The target is an ATPase from Candidatus Nitrotoga fabula.

Target sequence, possibly one domain of the protein: MGAGNGNQPLPMPMPMPNANANANAHSIICPACHRVQDHYPAGFITLKGDFFHAHREEIMHLVHNHEQHEKKEHPLKRIMSEEDKDGTTLITTTDIHLARGIGEALHHAYQGELEFHYNPEQILLRINWTR

Starting antibody Fv, with heavy (HC) and light (LC) chains each numbered sequentially: VH: QVQLQQSGTELVMPGASVKMSCKASGYTITDYLIHWVKQRPGQGLEWIGSIDPFNGNVSHNEKFKGKATLTVDESSSTAYMQLSSLTSEDSAVYFCSRYGFDSPAMGYWGQGTSVTVSS VL: DIVLTQSPAILSVSPGERVSFSCRASQNVRRSLHWYQQRTNESPRLIIKYANQLESGIPSRFSGSGSGTDFTLSINSVESEDIADYYCQQDWSNPQTFGGGTKLELK

Modelled complex:
């Protein structure tokens, strides 16, 4: 539990599983809940380009639909923040696979340039999608 | 370990249909697209299309729209491609493939399914 | 459709020599170009991704360069296991397309 190390996060609605009784419960403390509570993203997706600017509403709808669909089977996979600056949008996620999936879904639907930067030591994934 | 295991050789009659499989193991099939690629004997590679097992969306090379139908069965972790109205031009090896974790490039490939249309 | 033109069709080199494969795209594909090796009776194998990134497990003698429309795959010291067909592939625009391939032979 190092979650309480001086910066106490807001309570999460998810129940905490029993630590000693169930290794398959995957923790006493849920990893996604920790990342949200501590503002500690694992995935980072940067969306930019002239096509993105022109179709922003449609593209962001796909992004949010992807998250909603993921959450049905994996409620710990969430978008944590969206920040817009000068036509570029940065999306952060609790889970690297959610970020990767969104990037791949964008590329599948709209093509364009998709670039990945994985940091295996920190288990962080950065994705740049440009079109 | 990520593996894509494809179904075996198909010998079929012209005009018939064939459905081949690509069974994924070592990862969750809904996390990655499945791509299909055709290779005729002695020739290069041709992208047929891709399916997103997460939502069922398909992108086709227009050349294969109507020829190839892509589906996925999440419960068996298996992607399928059905080829219809077979002609000798459909005699080829067909690969399934998946992107690598950190690239939009086909890092994993099945062993291929050989289809021979007799005529 | 974006056409990828590979040249030459066949490269014949002696072991230990440096060899370069060319791929030219009919449209700007940025760096969305990848290289595959295919040995006889095998599946394609990813060797270079995103124009110049070496795939894990691929020998360091392989390298890639270029962007836009002109791309190069290089092997700085050819070995007998490198005998194969080599294909470039773009994913910038659908349909995704492959080049026609370059066959590498040893003299």
């Amino acid at each position: 539990m190092g979650a309480g190390n001086g910066n106490q996060p807001l309570p999460m609605p998810m129940p905490m599983p029993n630590a000693n009784a169930n290794a398959n419960a995957h923790s006493i403390i849920c990893p996604a809940c920790h990342r949200v509570q501590d503002h500690y993203p694992a995935g980072f997706i940067t969306l930019k380009g002239d096509f993105f600017h022109a179709h922003r509403e449609e593209i962001m709808h796909l992004v949010h639909n992807h998250e909603q669909h993921e959450k049905k089977e994996h409620p710990l996979k969430r978008i944590m923040s969206e920040e817009d600056k000068d036509g570029t949008t940065l999306i952060t996620t609790t889970d690297i696979h959610l970020a990767r999936g969104i990037g791949e879904a964008l590329h599948h639907a709209y093509q364009g340039e998709l670039e990945f930067h994985y940091n295996p030591e920190q288990i962080l994934l950065r994705i740049n999608w440009t079109r | 370990q990520v593996q894509l295991q494809q179904s075996g050789t198909e010998l079929v009659m012209p005009g018939a249909s064939v459905k081949m499989s690509c069974k994924a193991s070592g990862y969750t099939i809904t996390d990655y697209l499945i791509h299909w690629v055709k290779q005729r004997p002695g020739q290069g590679l041709e992208w047929i299309g891709s399916i997103d097992p997460f939502n069922g969306n398909v992108s086709h090379n227009e050349k294969f729209k109507g020829k190839a139908t892509l589906t996925v069965d999440e419960s068996s972790s298996t992607a399928y491609m059905q080829l219809s109205s077979l002609t000798s031009e459909d005699s080829a090896v067909y690969f399934c493939s998946r992107y690598g974790f950190d690239s939009p490039a086909m890092g994993y490939w099945g062993q291929g399914t050989s289809v021979t249309v007799s005529s | 459709d974006i056409v990828l033109t590979q040249s030459p069709a066949i490269l014949s080199v002696s072991p230990g020599e440096r060899v370069s494969f060319s791929c030219r795209a009919s449209q700007n594909v940025r760096r969305s170009l990848h290289w595959y090796q295919q040995r006889t009776n095998e599946s394609p194998r990813l060797i270079i991704k995103y124009a110049n990134q070496l795939e894990s497990g691929i020998p360091s003698r392989f390298s890639g360069s270029g962007s836009g429309t002109d791309f190069t795959l290089s092997i700085n010291s050819v070995e007998s296991e490198d005998i194969a067909d080599y294909y470039c592939q773009q994913d910038w625009s659908n349909p995704q397309t492959f080049g026609g391939g370059t066959k590498l032979e040893l003299k």

All structures and binding outcomes here are computational predictions, and none has been measured.

## Round 1: LC S32L and D91T

With LC S32L in CDR-L1 and LC D91T in CDR-L3, the antibody is predicted to bind far worse than the starting design. Before the swaps, LC Ser32 only grazes target Gly112 and Glu113, while LC Asp91 rests against target His107 and hydrogen bonds to it through both backbone and side chain.

The variant has no reliable pose to inspect. Leucine may be too bulky, or threonine a poorer partner for the histidine, but their effects can't be separated. The starting design remains the incumbent.

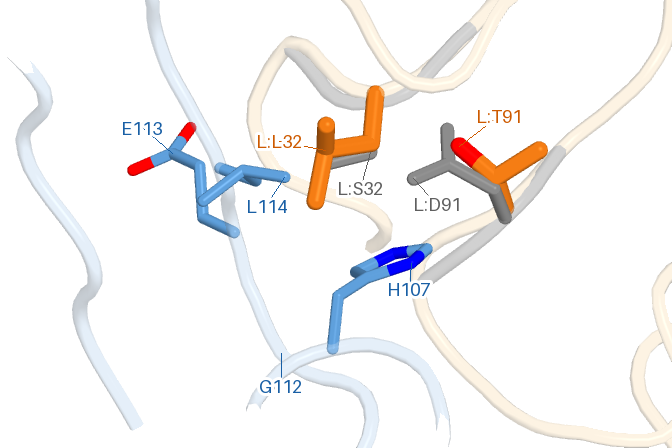
LC D91T and S32L laid onto the earlier pose near target His107, Gly112, Glu113 and Leu114, with old side chains gray, new ones orange and target residues blue. The close-ups each come from a single predicted structure, whose polar contacts are dashed; the description keeps to bonds found in a majority of the models.

## Round 2: HC L33S

The swap HC L33S, in CDR-H1, makes the modelled interaction stronger. The leucine lies against Glu104 and His108 on a target helix. Serine gives up that packing, and its backbone hydrogen bonds to Glu104.

The neighbours adjust too. HC Asp52 meets target His108, HC Pro104 meets target His107, and HC Tyr99 trades its contact with target Glu104 for a hydrogen bond to His107. A small polar residue probably lets these loops settle more comfortably against a polar stretch of helix. This variant becomes the incumbent.

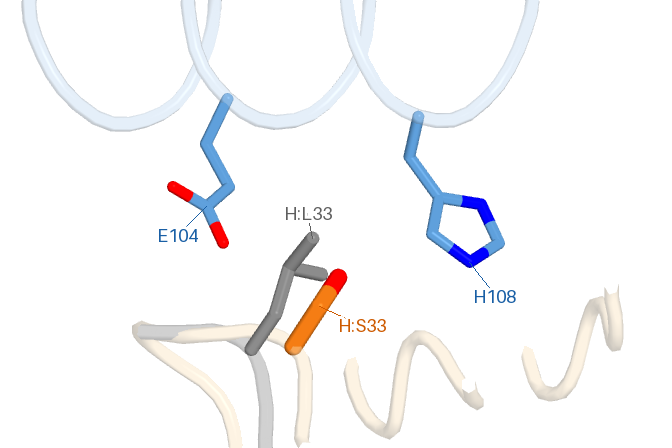
HC L33S beside target Glu104 and His108.

## Round 3: HC D31E and LC S93Y

Pairing HC D31E in CDR-H1 with LC S93Y in CDR-L3 gives a design that ranks far worse than the incumbent. HC Asp31 sits near target Glu70, another negative charge, whereas the longer glutamate only brushes target Arg100 and Glu104. LC Ser93 skims target Gln111, and tyrosine adds no more than a faint contact with target Arg131.

The pose shifts, and LC Arg30 and Arg31 lose their hold on target Glu113. The larger side chains seem to offer little in return, though either could be responsible. Neither is kept.

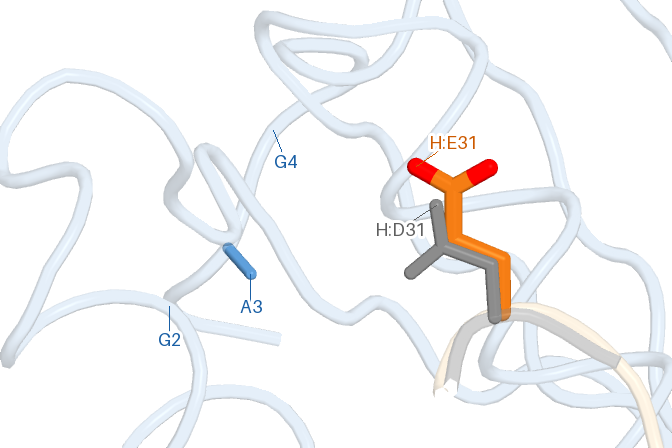
HC D31E, shown with target Gly2, Ala3 and Gly4.

## Round 4: HC F54I

HC F54I, in CDR-H2, leaves predicted binding about the same. The phenylalanine ring spreads across His66, His69 and Glu70 on a target helix, while the smaller isoleucine reaches only His69.

Elsewhere, HC Tyr32 comes up against target Glu104, and HC Ser50 and Ser59 gain hydrogen bonds with target His108. These may offset the lost packing, or the ring may simply contribute little. The incumbent stays, with HC Phe54.

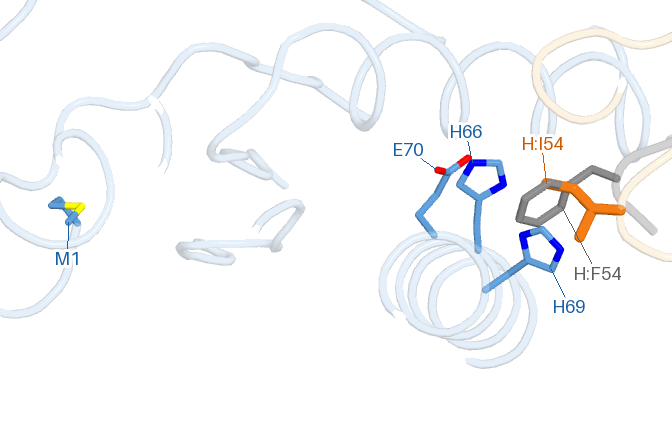
HC F54I with target His66, His69, Glu70 and Met1.

## Round 5: HC G26H and LC R30N

The modelled interaction gets much weaker when HC G26H in CDR-H1 is combined with LC R30N in CDR-L1. In the incumbent, HC Gly26 has no lasting contact with the target, and LC Arg30 lies against target Glu113.

The variant can't be placed with confidence. Asparagine removes a positive charge beside an acidic residue, and replacing a glycine can strain a loop even away from the interface. Either could matter, and both swaps are dropped.

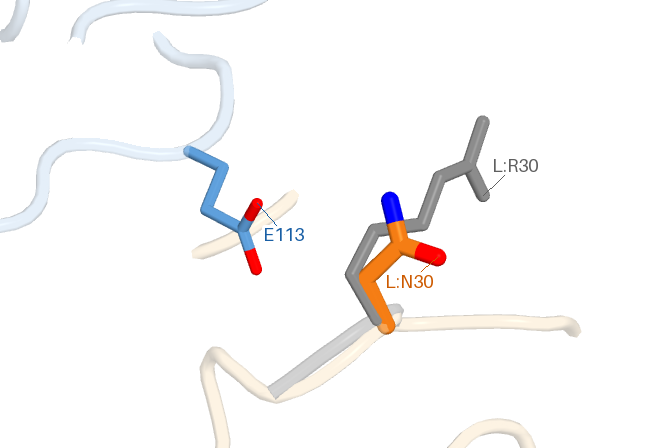
LC R30N laid onto the earlier pose, next to target Glu113.

## Round 6: HC D52F and F54I

A variant carrying HC D52F and HC F54I, both in CDR-H2, is predicted to bind more tightly. HC Asp52 touches only target His108, but phenylalanine reaches across target His66, Glu104, Ala105 and His108. HC Ile54 now covers target His66, His69 and Glu70, as the ring it replaces does, and the backbone of HC Ser50 gains a hydrogen bond to target His108.

Because F54I alone makes little difference, D52F is the likelier source of the gain, although the swaps may cooperate. An aromatic ring plausibly fills the space between helical segments while removing a negative charge near target Glu104. Both swaps join HC L33S in the new incumbent.

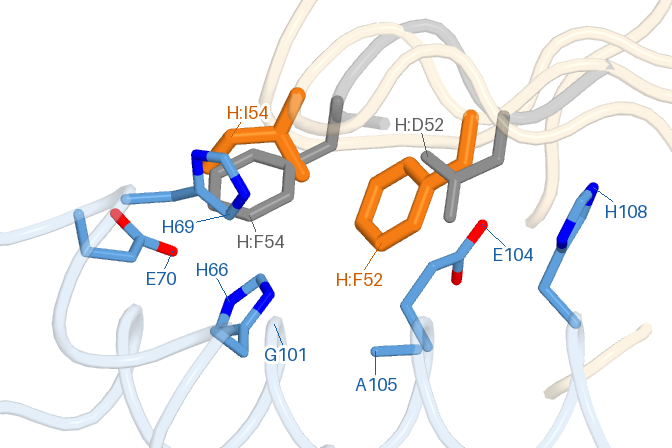
HC D52F and F54I among target His66, His69, Glu70, Glu104, Ala105 and His108.

## Round 7: HC Y32F and Y99T

HC Y32F in CDR-H1 and HC Y99T in CDR-H3 together rank about level with the incumbent. Phenylalanine leans on target Arg100 just as HC Tyr32 does, suggesting that the hydroxyl is dispensable. HC Tyr99 touches target Glu104 and His107 and hydrogen bonds to the latter, whereas the shorter threonine directs both its packing and its hydrogen bond to Glu104.

The backbone of HC Asp31 gains a hydrogen bond to target Arg100, while LC Asp91 loses its side-chain bond to target His107. It looks like an even trade, and the incumbent keeps its tyrosines.

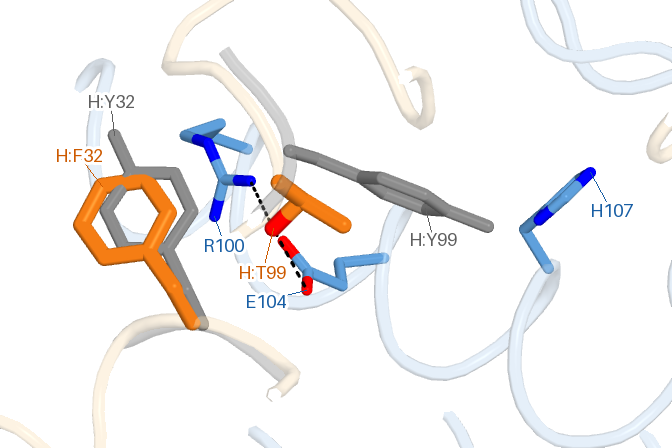
HC Y99T and Y32F with target Arg100, Glu104 and His107.

## Round 8: HC F101L and D102N

With the adjacent CDR-H3 swaps HC F101L and HC D102N, the design is predicted to bind more weakly. HC Phe101 nestles among target Ile96, Arg100, Tyr118 and Leu125, with its backbone hydrogen bonded to Arg100. Leucine holds none of these contacts steadily. At HC position 102, aspartate and asparagine both touch target Phe116.

HC Gly100 also loses its backbone bond to target Arg100. New contacts, including a salt bridge from LC Arg31 to target Glu113, don't make up the difference. Vacating a largely hydrophobic pocket is the likely cost, though this round doesn't isolate it. The incumbent stands.

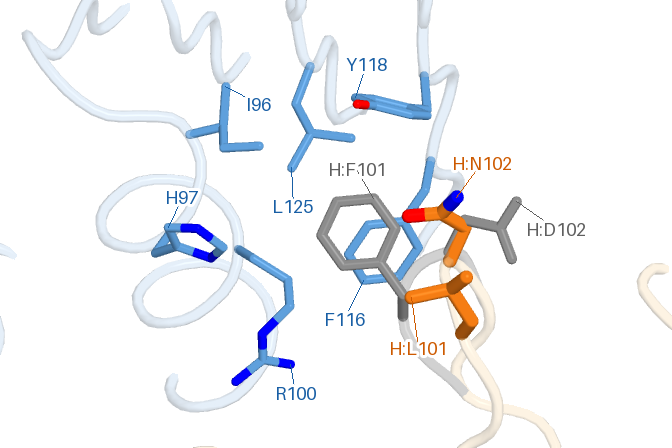
HC F101L and D102N with target Ile96, Arg100, Phe116, Tyr118 and Leu125.

## Round 9: HC F52R and P104Y

Combining HC F52R in CDR-H2 with HC P104Y in CDR-H3 ranks far worse. The incumbent's HC Phe52 spans the helical surface around target Ala105, and HC Pro104 fits against target His107, Leu114 and Phe116.

No trustworthy pose emerges. Arginine may be hard to bury where a flat, nonpolar ring sits, and tyrosine both adds bulk and removes proline's restraint on the loop. The blame can't be assigned to either, and both are discarded.

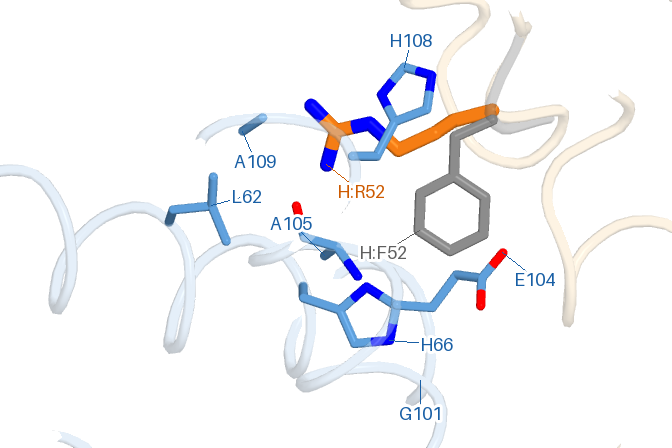
HC F52R laid onto the earlier pose, amid target residues including His66, Glu104, Ala105 and His108.

## Round 10: HC Y99D and P104I

Predicted binding falls sharply with HC Y99D and HC P104I, both in CDR-H3. The tyrosine and proline they replace both contact target His107, and the tyrosine also lies against target Glu104.

The new pose is too uncertain to read. Aspartate would bring a negative charge close to that glutamate, and isoleucine could reshape the loop where it meets target Leu114 and Phe116. Both replacements for HC Pro104 fare badly, but each comes with a second swap. The incumbent is unchanged.

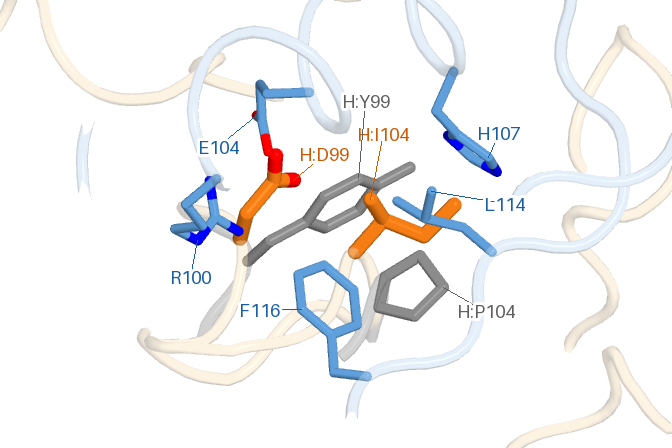
HC P104I and Y99D laid onto the earlier pose, with target Arg100, Glu104, His107, Leu114 and Phe116.

## Round 11: LC S32K

On its own, LC S32K in CDR-L1 makes the modelled interaction far weaker. Where serine hardly reaches the target, lysine hydrogen bonds to target His107 and the backbone of Gly112, and lies along Glu113.

Those additions come at a price. HC Pro104 loses contact with target His107, LC Arg30 comes off target Glu113, and LC Arg31 loses its backbone bond to the same glutamate. A long side chain here seems to displace its neighbours, which would also fit the leucine result in round 1. The incumbent keeps serine.

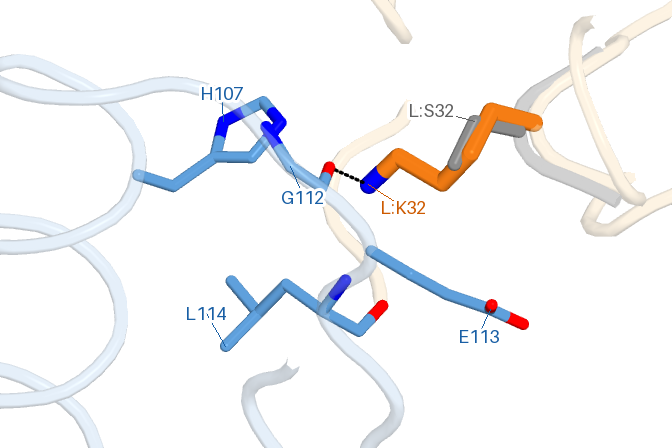
LC S32K beside target His107, Gly112, Glu113 and Leu114.

## Round 12: HC F101V

The single CDR-H3 swap HC F101V is predicted to bind worse. Valine preserves the backbone hydrogen bond to target Arg100 but loses the ring's packing against target Ile96, Arg100, Tyr118 and Leu125. Among other adjustments, HC Pro104 leaves target Phe116 and LC Tyr50 moves from target Glu113 to Leu114.

Together with the leucine in round 8, this suggests that being hydrophobic isn't enough, and that the pocket needs the reach and broad face of a ring. HC Phe101 stays.

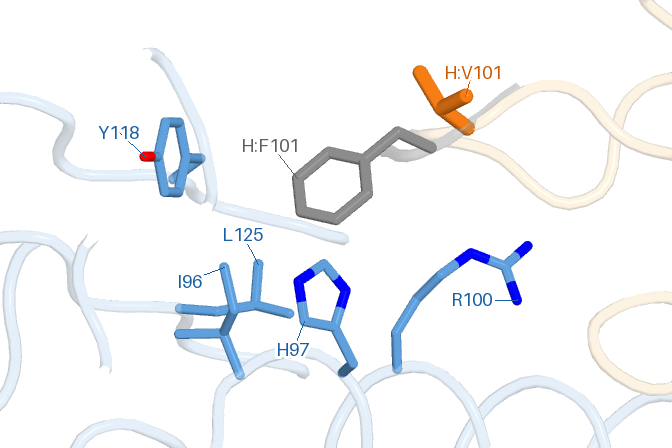
HC F101V with target Ile96, His97, Arg100, Tyr118 and Leu125.

## Round 13: HC G100P

HC G100P, also in CDR-H3, ranks far below the incumbent. Glycine's backbone hydrogen bonds to target Arg100, while proline makes no consistent contact. LC Arg30 also loses target Glu113, although LC Asn94 gains a hydrogen bond to target Gln111.

Glycine allows backbone angles that proline's ring forbids, so the loop probably can't present its backbone to the target in the same way. The swap is not carried forward.

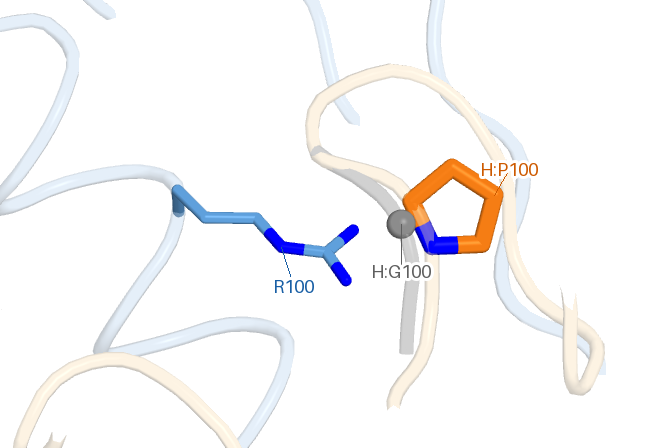
HC G100P next to target Arg100.

## Round 14: HC S33R and LC S32K

With HC S33R in CDR-H1 and LC S32K in CDR-L1, the antibody is predicted to bind much more weakly. In the incumbent, HC Ser33 hydrogen bonds to target Glu104 through both backbone and side chain, and LC Ser32 sits lightly by target Gly112 and Glu113.

The variant yields no dependable pose. Arginine could complement the glutamate's charge, yet may be too large for a site where serine outranks leucine. Since LC S32K is very costly by itself, the arginine's own effect is unknown. Both serines remain.

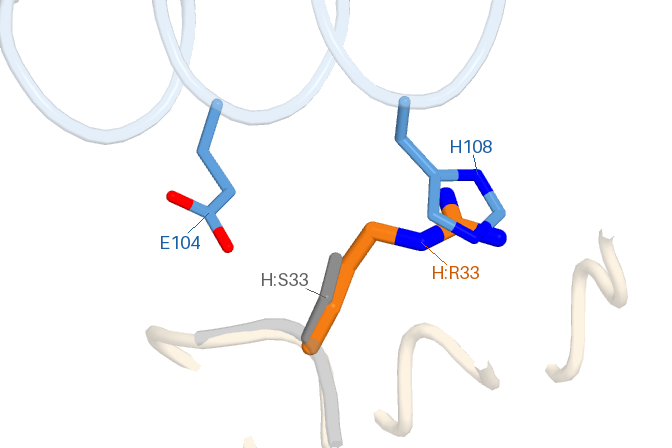
HC S33R laid onto the earlier pose, near target Glu104 and His108.

## Round 15: HC S50H and LC R31H

The pair HC S50H in CDR-H2 and LC R31H in CDR-L1 ranks far worse. HC Ser50 hydrogen bonds to target His108 through backbone and side chain, and the backbone of LC Arg31 bonds to target Glu113.

The pose shifts, and neither histidine keeps a stable contact. A ring may not fit in the serine's space, or losing the arginine may unsettle CDR-L1 beside an acidic strand. The round can't distinguish these possibilities, and the incumbent holds.

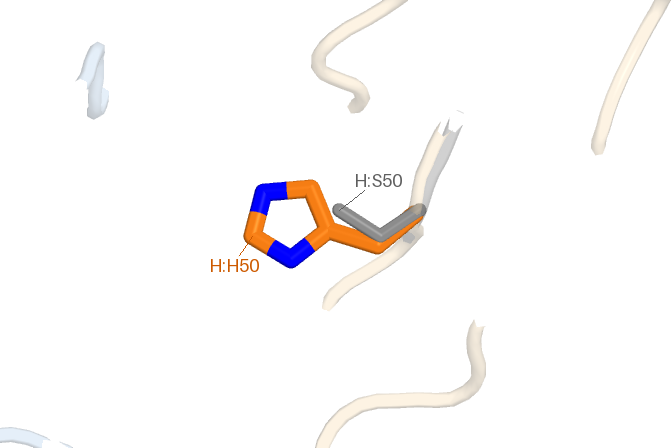
HC S50H, with the old binder laid onto the new pose and no target residue close enough to draw.

## The final design

The top-ranked design in the series is the round 6 variant, carrying HC L33S, D52F and F54I. It is predicted to bind far better than the start, and its interface is modelled with confidence.

Final sequence: VH: QVQLQQSGTELVMPGASVKMSCKASGYTITDYSIHWVKQRPGQGLEWIGSIFPINGNVSHNEKFKGKATLTVDESSSTAYMQLSSLTSEDSAVYFCSRYGFDSPAMGYWGQGTSVTVSS VL: DIVLTQSPAILSVSPGERVSFSCRASQNVRRSLHWYQQRTNESPRLIIKYANQLESGIPSRFSGSGSGTDFTLSINSVESEDIADYYCQQDWSNPQTFGGGTKLELK

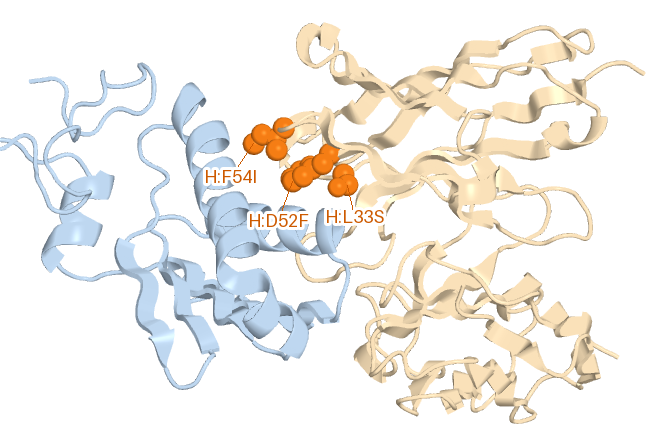
The whole final complex, with the target pale blue, the binder pale orange and side chains that differ from the start as orange spheres.

## What this target wants

Against the target's helices, the predictions favor a small polar residue at HC 33, bonding to target Glu104, and an aromatic ring at HC 52, covering target His66, Glu104, Ala105 and His108. HC Ser50 and Ser59 add hydrogen bonds to that last histidine. There is some latitude nearby: HC 54 accepts phenylalanine or isoleucine, and HC Phe32 and Thr99 are tolerated together.

In CDR-H3, they favor glycine at HC 100, with its backbone bonded to target Arg100, and phenylalanine at HC 101, in the pocket lined by target Ile96, Tyr118 and Leu125. Proline looks the safest choice at HC 104, though that evidence comes only from paired swaps.

On the light chain, the favored arrangement keeps LC 32 small. LC Arg30, Arg31, Tyr50 and Trp92 gather around target Glu113, while LC Asp91 sits against target His107.

The predictions argue against a long side chain at LC 32, proline at HC 100, a smaller aliphatic residue at HC 101 and probably bulk at HC 33. Even a charge that complements the target can weaken predicted binding when it comes at the expense of neighbouring contacts.